The target is a DUF4174 domain-containing protein from Rhizobium.

Target sequence: MLKSIIREIMGPAPRAPVSPDCLKPFIGSKRVLIIFADADDDRAAVQDELLRTSHLRFIEDDIEVFSIAGGGVFPLFEGSYDLDADEIRDDLEGPQPGEFGLVLLDRDGTVKLRSSEPVRPEEIIGALSSMPH

Starting minibinder: SIKEEVKELLEIAKSLLEELKPLVKKQQEKMKKSKKKKPKINLKQNYEQLEKIYNILKTKEEKEEGEEAQKIAILSLNRNISDQVFAIEYAKKQ

Predicted complex (target, then binder):
């Protein structure tokens, strides 16, 4: 690791963002982790390395992981999905170009975690258990 | 070794850039002719990101930067290569 990993939570949104239509098939069954970062952003590389070491844990917790980079939406792990990057960015209030963002949606589509810096997998998993649903 | 891994990744990236070029042109022509639908993956943006990451890693290789400095660029390029393979497969289905 060349940079220290800093987690910053932006706090809950003033109101729940509208769930993107393209993510609605996951509602009720899957959690969704969205990483917003340009492809050459060092924070994206750090976040990717952190997440790959916990892949089995994300499978166990039904977490789908996607990155929005380079003009599209790309699954971090294996999968094929028809997702819309602009829709996700607009509806989840994604960061401006050149900025880093991370958003975790619970199975009901509510935002459980939002960060402007890479987040350790333990904190991502922990956010799911911190509040009763 | 890291030196061999970097050389292999740079060659893969260069090959992907060449494969993407005609697909980018094809997508741009389709977008000019039809305004009905925006593509799900913007191939021009993908090409530009890969080219940028390629140049970053190539520069680090030429300057013989330490292994730690190269590791982040290697991760970024590996991640982007995977995204570009995905994007190329998407484009071939269109």
């Amino acid at each position: 690791m060349l940079k220290s990993i800093i987690r910053e939570i932006m706090g809950p949104a003033p109101r729940a963002p509208v769930s993107p239509d393209c993510l609605k098939p996951f509602i009720g069954s899957k959690r969704v982790l969205i990483i917003f970062a340009d492809a050459d952003d060092d924070r994206a590389a750090v976040q990717d390395e952190l997440l790959r070491t916990s892949h089995l844990r994300f499978i166990e917790d039904d977490i789908e992981v996607f990155s929005i980079a380079g003009g599209g939406v790309f699954p971090l792990f294996e999968g094929s999905y028809d997702l819309d990057a602009d829709e996700i960015r607009d509806d989840l209030e994604g960061p401006q170009p050149g900025e880093f963002g991370l958003v975790l949606l619970d199975r009901d589509g509510t935002v459980k975690l939002r960060s402007s810096e890479p987040v350790r997998p333990e904190e991502i998993i922990g956010a799911l258990s911190s509040m009763p649903h | 070794s890291i030196k061999e891994e970097v050389k292999e990744l740079l060659e893969i990236a260069k090959s992907l850039l060449e494969e993407l070029k005609p697909l980018v042109k094809k997508q741009q022509e389709k977008m000019k002719k039809s305004k009905k639908k925006k593509p799900k993956i913007n191939l021009k943006q993908n090409y530009e990101q890969l080219e940028k990451i390629y140049n970053i890693l190539k520069t680090k290789e030429e300057k013989e930067e330490g292994e730690e400095a190269q590791k982040i660029a290697i991760l970024s390029l590996n991640r982007n290569i995977s995204d570009q393979v995905f994007a190329i497969e998407y484009a071939k289905k269109q």

All structures and binding outcomes here are computed predictions, not measurements.

Q: Binder Phe86, in helix 3, rests against target Phe74 and Pro75. What is the expected binding outcome of tyrosine in place of Phe86?

A: Likely comparable to the start, which remains the working design. Tyrosine keeps the contact with target Phe74 but loses Pro75, suggesting that either aromatic ring serves here.

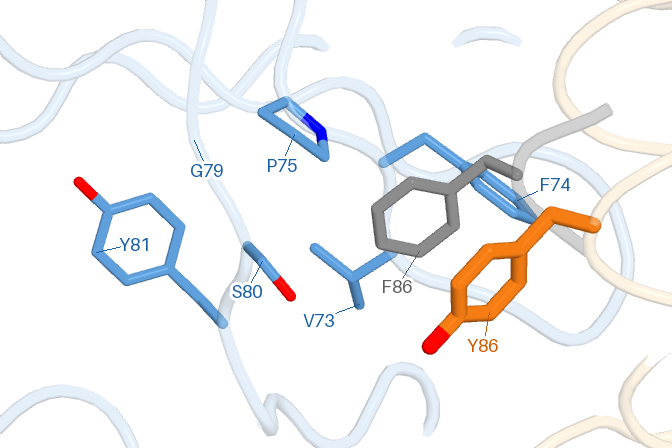
Tyrosine (orange) in place of binder Phe86 (gray), with target residues including Phe74 and Pro75 in blue. Dashes in these pictures mark polar contacts in a single prediction; only those that persist from model to model count as bonds in the text.

Q: Binder Asn46, in helix 2, only grazes target Ala69, Gly70, Gly71 and Phe74. What affinity change is expected with tyrosine in its place?

A: A large predicted decrease, with no reliable placement on the target. A bulky ring may not fit so close to the backbone of the target's glycine-rich turn.

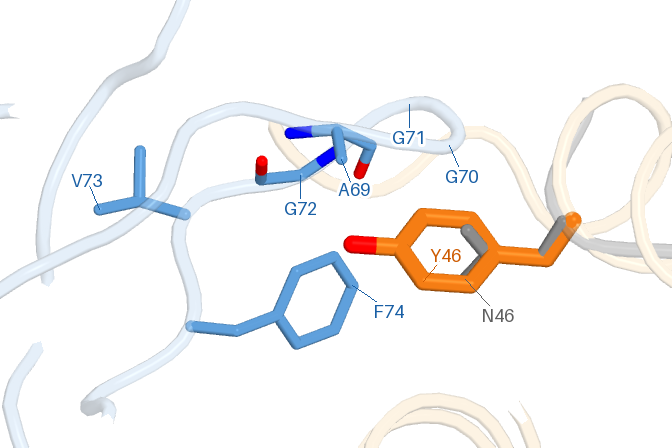
Tyrosine in place of binder Asn46, overlaid on the earlier pose beside target Ala69 through Phe74.

Q: Binder Leu75, in helix 3, leans on target Glu49. Does glycine in place of Leu75 cost anything in binding?

A: Yes, predicted binding falls, and the binder's position becomes uncertain. Glycine removes the side chain that meets the target, and its flexibility may also destabilize the helix.

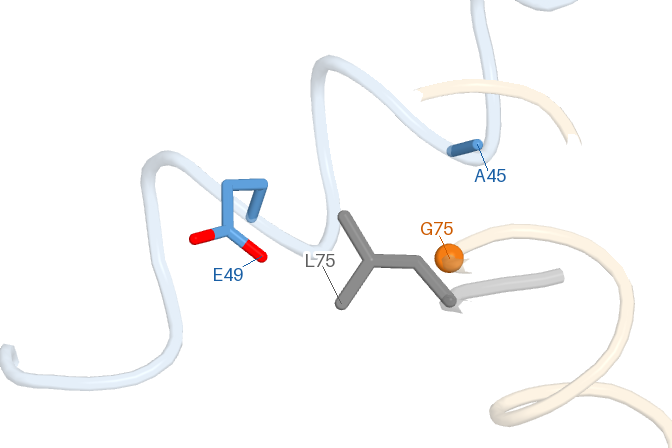
Glycine in place of binder Leu75, with target Ala45 and Glu49.

Q: Binder Lys40 sits in a loop, against target Asp82. How would binding shift with tryptophan in place of Lys40?

A: It is predicted to weaken, and no dependable complex emerges. A flexible, positive side chain probably suits this acidic stretch of the target better than a large neutral ring.

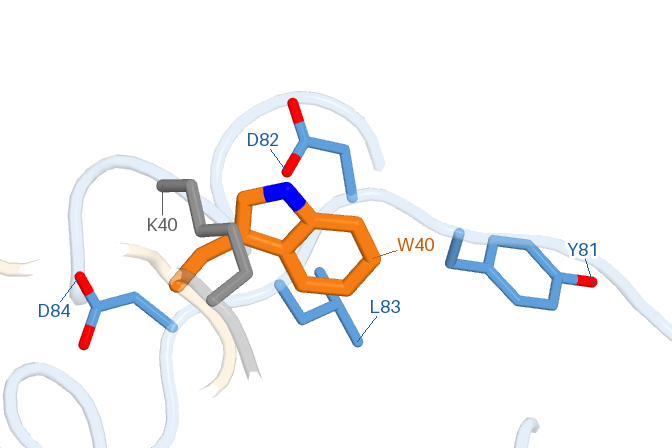
Tryptophan in place of binder Lys40, with target Tyr81, Asp82, Leu83 and Asp84.

Q: Binder Glu68, in helix 3, makes no lasting contact with the target. With aspartate in its place, is binding tightened or loosened?

A: Loosened, according to the prediction, and the docking is uncertain. The contacts do not explain this, though aspartate's lower preference for helices could contribute.

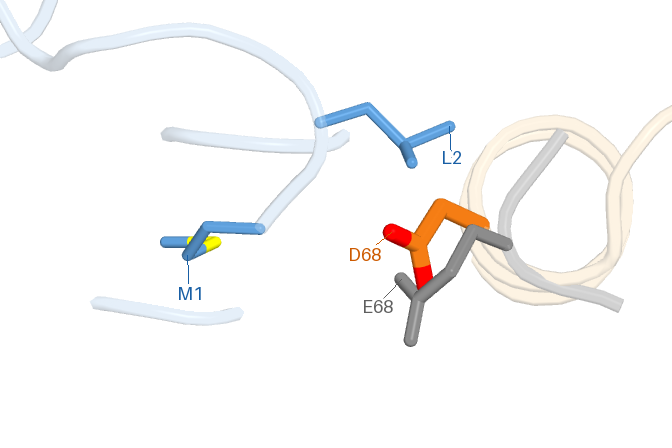
Aspartate in place of binder Glu68, overlaid on the earlier pose with target Met1 and Leu2.

Q: Binder Lys52, in helix 2, lies against target Asp40 and forms a salt bridge with it. What does histidine in place of Lys52 do to affinity?

A: It sharply lowers predicted affinity, leaving no trustworthy bound structure. Histidine is shorter, stiffer and mostly uncharged, so it may be unable to present a hydrogen-bond donor to that carboxylate.

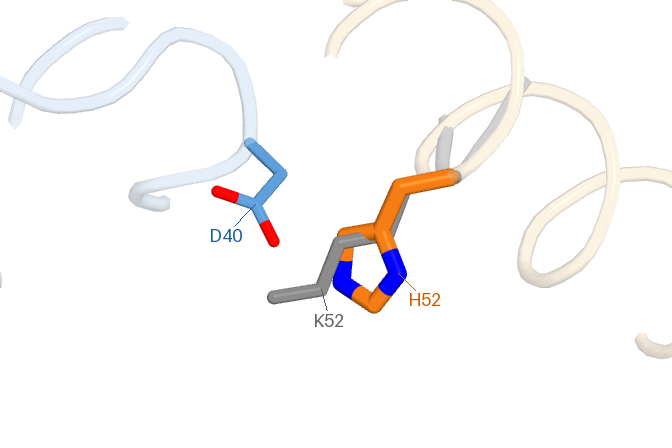
Histidine in place of binder Lys52, overlaid on the earlier pose with target Asp40.

Q: Binder Asp83, in helix 3, contacts target Phe74. How is asparagine in place of Asp83 expected to compare with the working design?

A: Binding is predicted to improve, and Asn83 joins the working design. It still contacts target Phe74. A neutral amide of similar size is probably easier to bury beside an aromatic ring, and it removes a negative charge facing an acidic target.

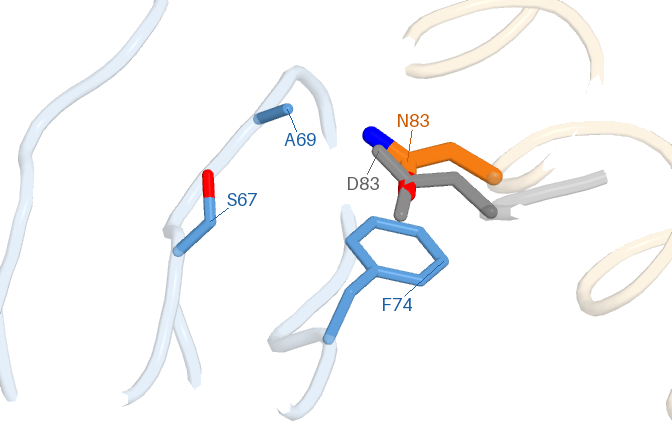
Asparagine in place of binder Asp83, with target Ser67, Ala69 and Phe74.

Q: Binder Ile72, in helix 3, sits against target Asp42. What is the expected affinity change for glutamine in place of Ile72?

A: A steep computed decrease, without a well-defined complex. Although its partner is charged, this position may depend on isoleucine's compact, branched shape, which a flexible amide cannot reproduce.

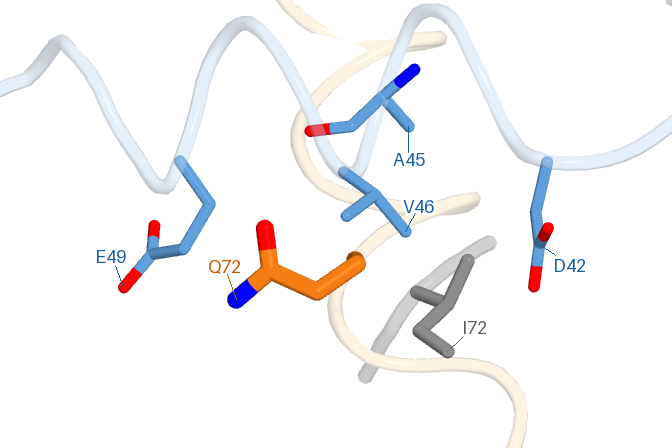
Glutamine in place of binder Ile72, overlaid on the earlier pose with target Asp42, Ala45 and Val46.

Q: In the working design's helix 2, Asn46 now hydrogen-bonds to the backbone of target Gly71, and Gln49 touches target Gly70. Is there a binding cost to leucine in place of Asn46 together with methionine in place of Gln49?

A: Yes, a heavy predicted loss, and the binder cannot be placed reliably. Leucine's side chain cannot make the hydrogen bond, which is a plausible cause, but this round does not separate the two substitutions.

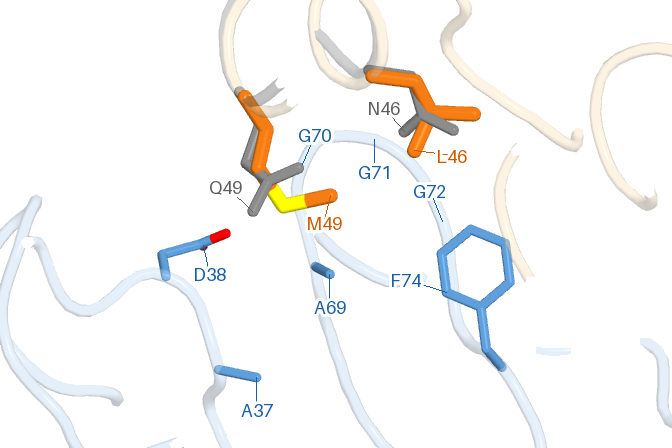
Leucine and methionine in place of binder Asn46 and Gln49, overlaid on the earlier pose near target Gly70 and Gly71.

Q: How would binding shift with only isoleucine in place of binder Asn46, the hydrogen-bond partner of target Gly71?

A: It is expected to weaken greatly, again with no convincing bound arrangement. Changing this position alone is enough to do the damage, probably because the target's exposed backbone needs a small polar partner.

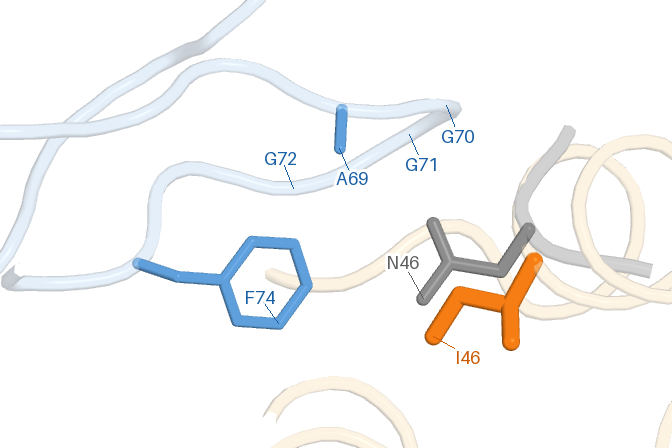
Isoleucine in place of binder Asn46, overlaid on the earlier pose near target Gly70, Gly71 and Phe74.

Q: In binder helix 3, Ile72 meets target Asp42, while Arg79 forms a salt bridge with target Asp48 and a hydrogen bond with target Ser67. With leucine in place of Ile72 and histidine in place of Arg79, is binding tightened or loosened?

A: Greatly loosened in the prediction, with the docking unresolved. Histidine lacks arginine's reach and dependable charge, while leucine branches differently from isoleucine. Either substitution, or both, could be responsible.

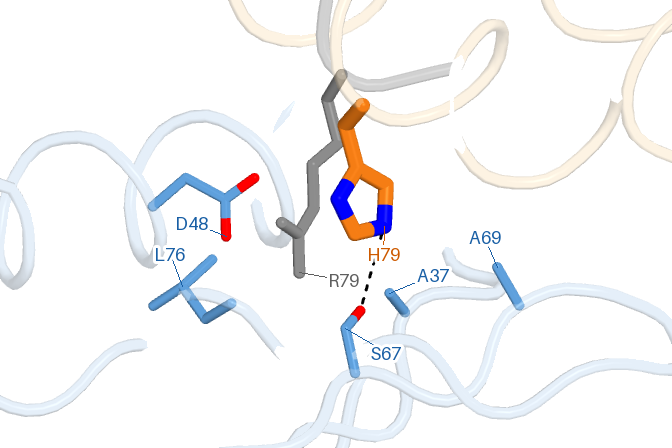
Histidine in place of binder Arg79, with target Ala37, Asp48 and Ser67.

Q: Binder Ile53, in helix 2, just brushes target Ala39. What does glutamate in place of Ile53 do to affinity?

A: It lowers computed affinity. The glutamate finds no steady partner. Elsewhere, binder Gln45 gains a hydrogen bond to the backbone of target Gly71, while binder Arg79 loses its bond to target Ser67. A negative charge may be unwelcome near the target loop carrying Asp38, Asp40 and Asp41.

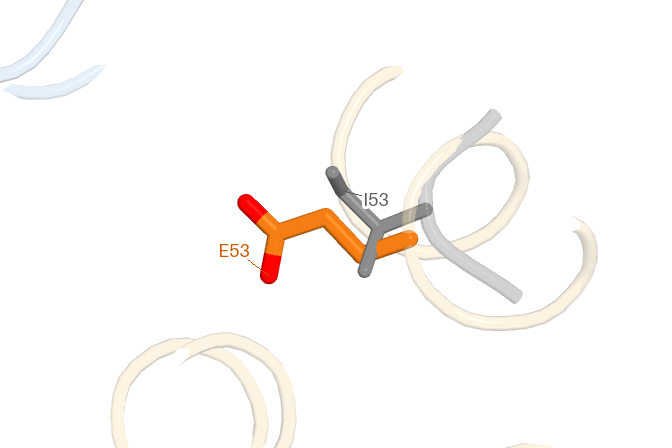
Glutamate in place of binder Ile53, with the old binder overlaid on the new pose and no target residue near enough to draw.

Q: What binding outcome is expected for threonine in place of the same binder Ile53, with its faint contact to target Ala39?

A: A large predicted improvement, and Thr53 is carried forward. It settles against target Asp40. Binder Lys40 now reaches target Asp84, and binder Gln49 reaches target Ala39. Binder Arg79 gains a hydrogen bond to that alanine's backbone but loses its salt bridge with target Asp48. A smaller, neutral, polar side chain seems to let the acidic loop sit closer.

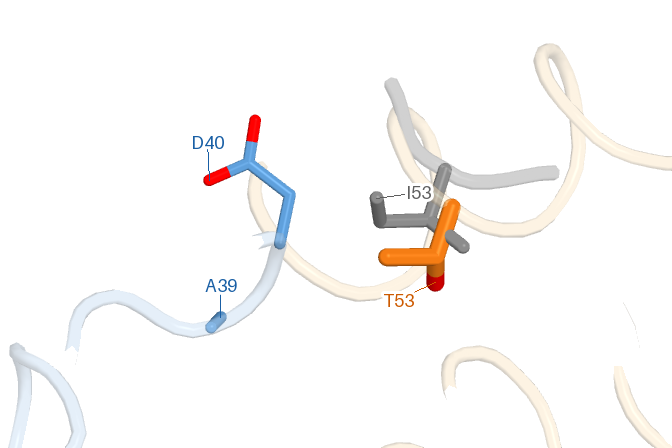
Threonine in place of binder Ile53, with the old binder overlaid on the new pose beside target Ala39 and Asp40.

Q: Binder Asn46 still hydrogen-bonds to the backbone of target Gly71. What affinity change is expected with methionine in its place?

A: A large modelled decrease. Methionine reaches target Phe74, but the hydrogen bond is gone. As with tyrosine and isoleucine here, extra hydrophobic surface appears to be a poor exchange for a small amide that fits the turn.

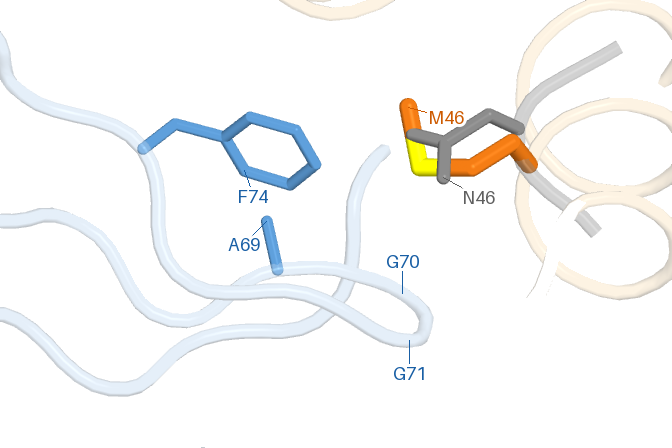
Methionine in place of binder Asn46, with target Ala69, Gly70, Gly71 and Phe74.

Q: Binder Gln45, in helix 2, lies along target Gly70 and Gly71 and hydrogen-bonds to the latter's backbone. Binder Phe86 covers target Phe74 and Pro75. Do arginine in place of Gln45 and histidine in place of Phe86 cost any binding?

A: Yes, predicted binding drops severely, and no credible complex remains. Arginine may crowd the turn, and histidine offers a smaller, more polar ring to a hydrophobic patch. Their separate effects are unknown.

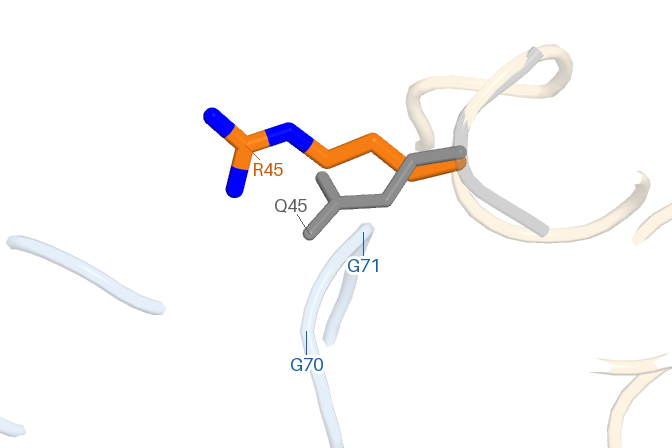
Arginine in place of binder Gln45, overlaid on the earlier pose with target Gly70 and Gly71.

Q: Binder Asn83 rests on target Phe74. How would binding shift with tryptophan in place of Asn83?

A: It is predicted to weaken, even though tryptophan spreads across target Ala39, Ala69, Gly72 and Phe74. Binder Gln49, Ser76 and Arg79 also gain contacts with target Asp40, Asp42 and Ala45, respectively. However, binder Asn42 loses its backbone hydrogen bond with target Gly71, and binder Lys40 and Gln45 let go of target Asp84 and Gly70. The large ring probably displaces the binder's loop and the adjoining end of helix 2.

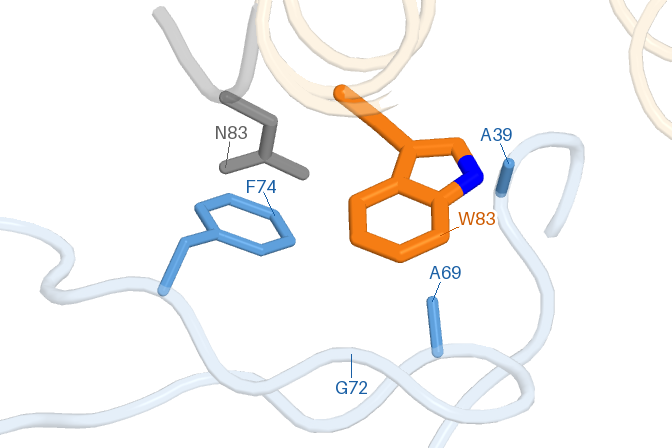
Tryptophan in place of binder Asn83, with target Ala39, Ala69, Gly72 and Phe74.

Q: Binder Gln49 touches target Ala39 and Gly70 and hydrogen-bonds to the target backbone at Ala69 and Gly70. Binder Phe86 still covers target Phe74 and Pro75. With glutamate in place of Gln49 and tyrosine in place of Phe86, is binding tightened or loosened?

A: Tightened, as modelled, and both substitutions enter the working design. Binder Glu49 keeps only the contact with target Ala39. Tyrosine retains both ring contacts and adds a hydrogen bond to the backbone of target Tyr81, while binder Arg79 regains its salt bridge with target Asp48. The hydroxyl may help, but tyrosine alone made little difference in the first round, so the gain cannot be assigned to either substitution.

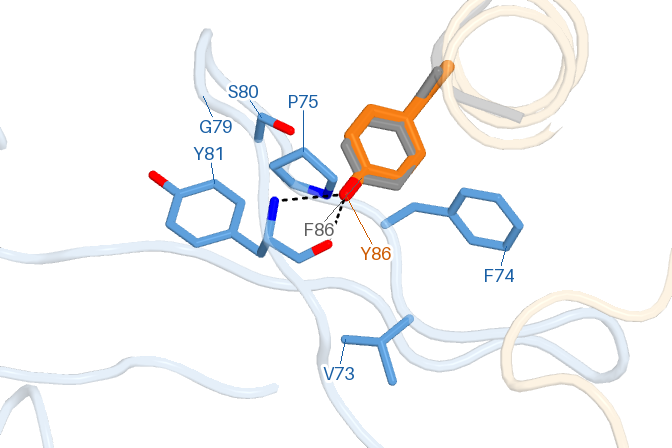
Tyrosine in place of binder Phe86, with target Phe74, Pro75 and Tyr81.

Q: Binder Lys52 keeps its close contact and salt bridge with target Asp40. What does glutamine in place of Lys52 do to affinity?

A: It leaves predicted affinity about the same, and the working design keeps lysine. Glutamine hydrogen-bonds to target Asp40. Set beside the histidine result, this suggests that a flexible donor matters more here than a positive charge.

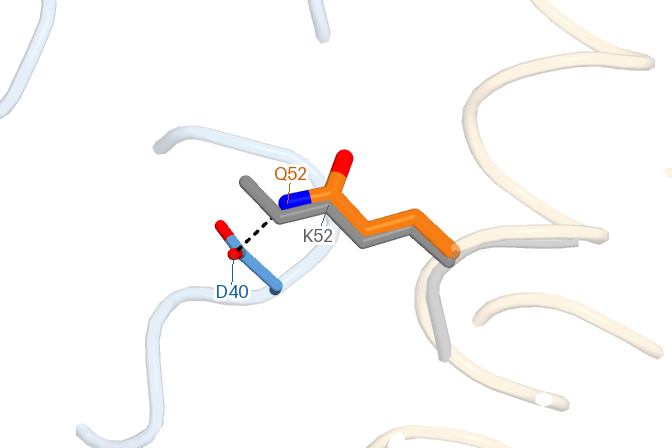
Glutamine in place of binder Lys52, with target Asp40.

The best design carries glutamate in place of Gln49, threonine in place of Ile53, asparagine in place of Asp83 and tyrosine in place of Phe86. It is predicted to bind far better than the start, through a confidently modelled interface.

Final sequence: SIKEEVKELLEIAKSLLEELKPLVKKQQEKMKKSKKKKPKINLKQNYEELEKTYNILKTKEEKEEGEEAQKIAILSLNRNISNQVYAIEYAKKQ

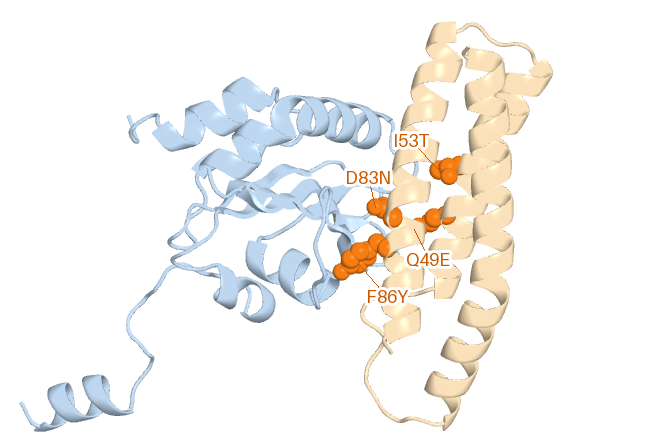
The final complex, with the target pale blue, the binder pale orange and the side chains that differ from the start as orange spheres.

The predictions favor a binder that meets the target's Gly70–Gly71 turn with hydrogen bonds, here from the backbone of Asn42 and from Gln45 and Asn46. Target Asp40 is best served by small, neutral threonine at binder position 53 and a flexible donor, lysine or glutamine, at 52. In binder helix 3, Arg79 links target Asp48, Ser67 and the backbone of Asp38 and Ala39, while binder Ile72 and Leu75 supply aliphatic packing. Around target Phe74, the preference is for a small neutral amide at binder position 83 and an aromatic ring at 86, with tyrosine favored alongside binder Glu49. Binder Lys40 and Tyr90 engage target Asp82, and binder Lys93 hydrogen-bonds to target Ser80.

On the binder, the predictions argue against bulky or hydrophobic replacements at 46, tryptophan at 40 or 83, histidine at 52, aspartate at 68, glutamine at 72 and glycine at 75. They also disfavor negative charge at 53 and 83, although it is accommodated at 49.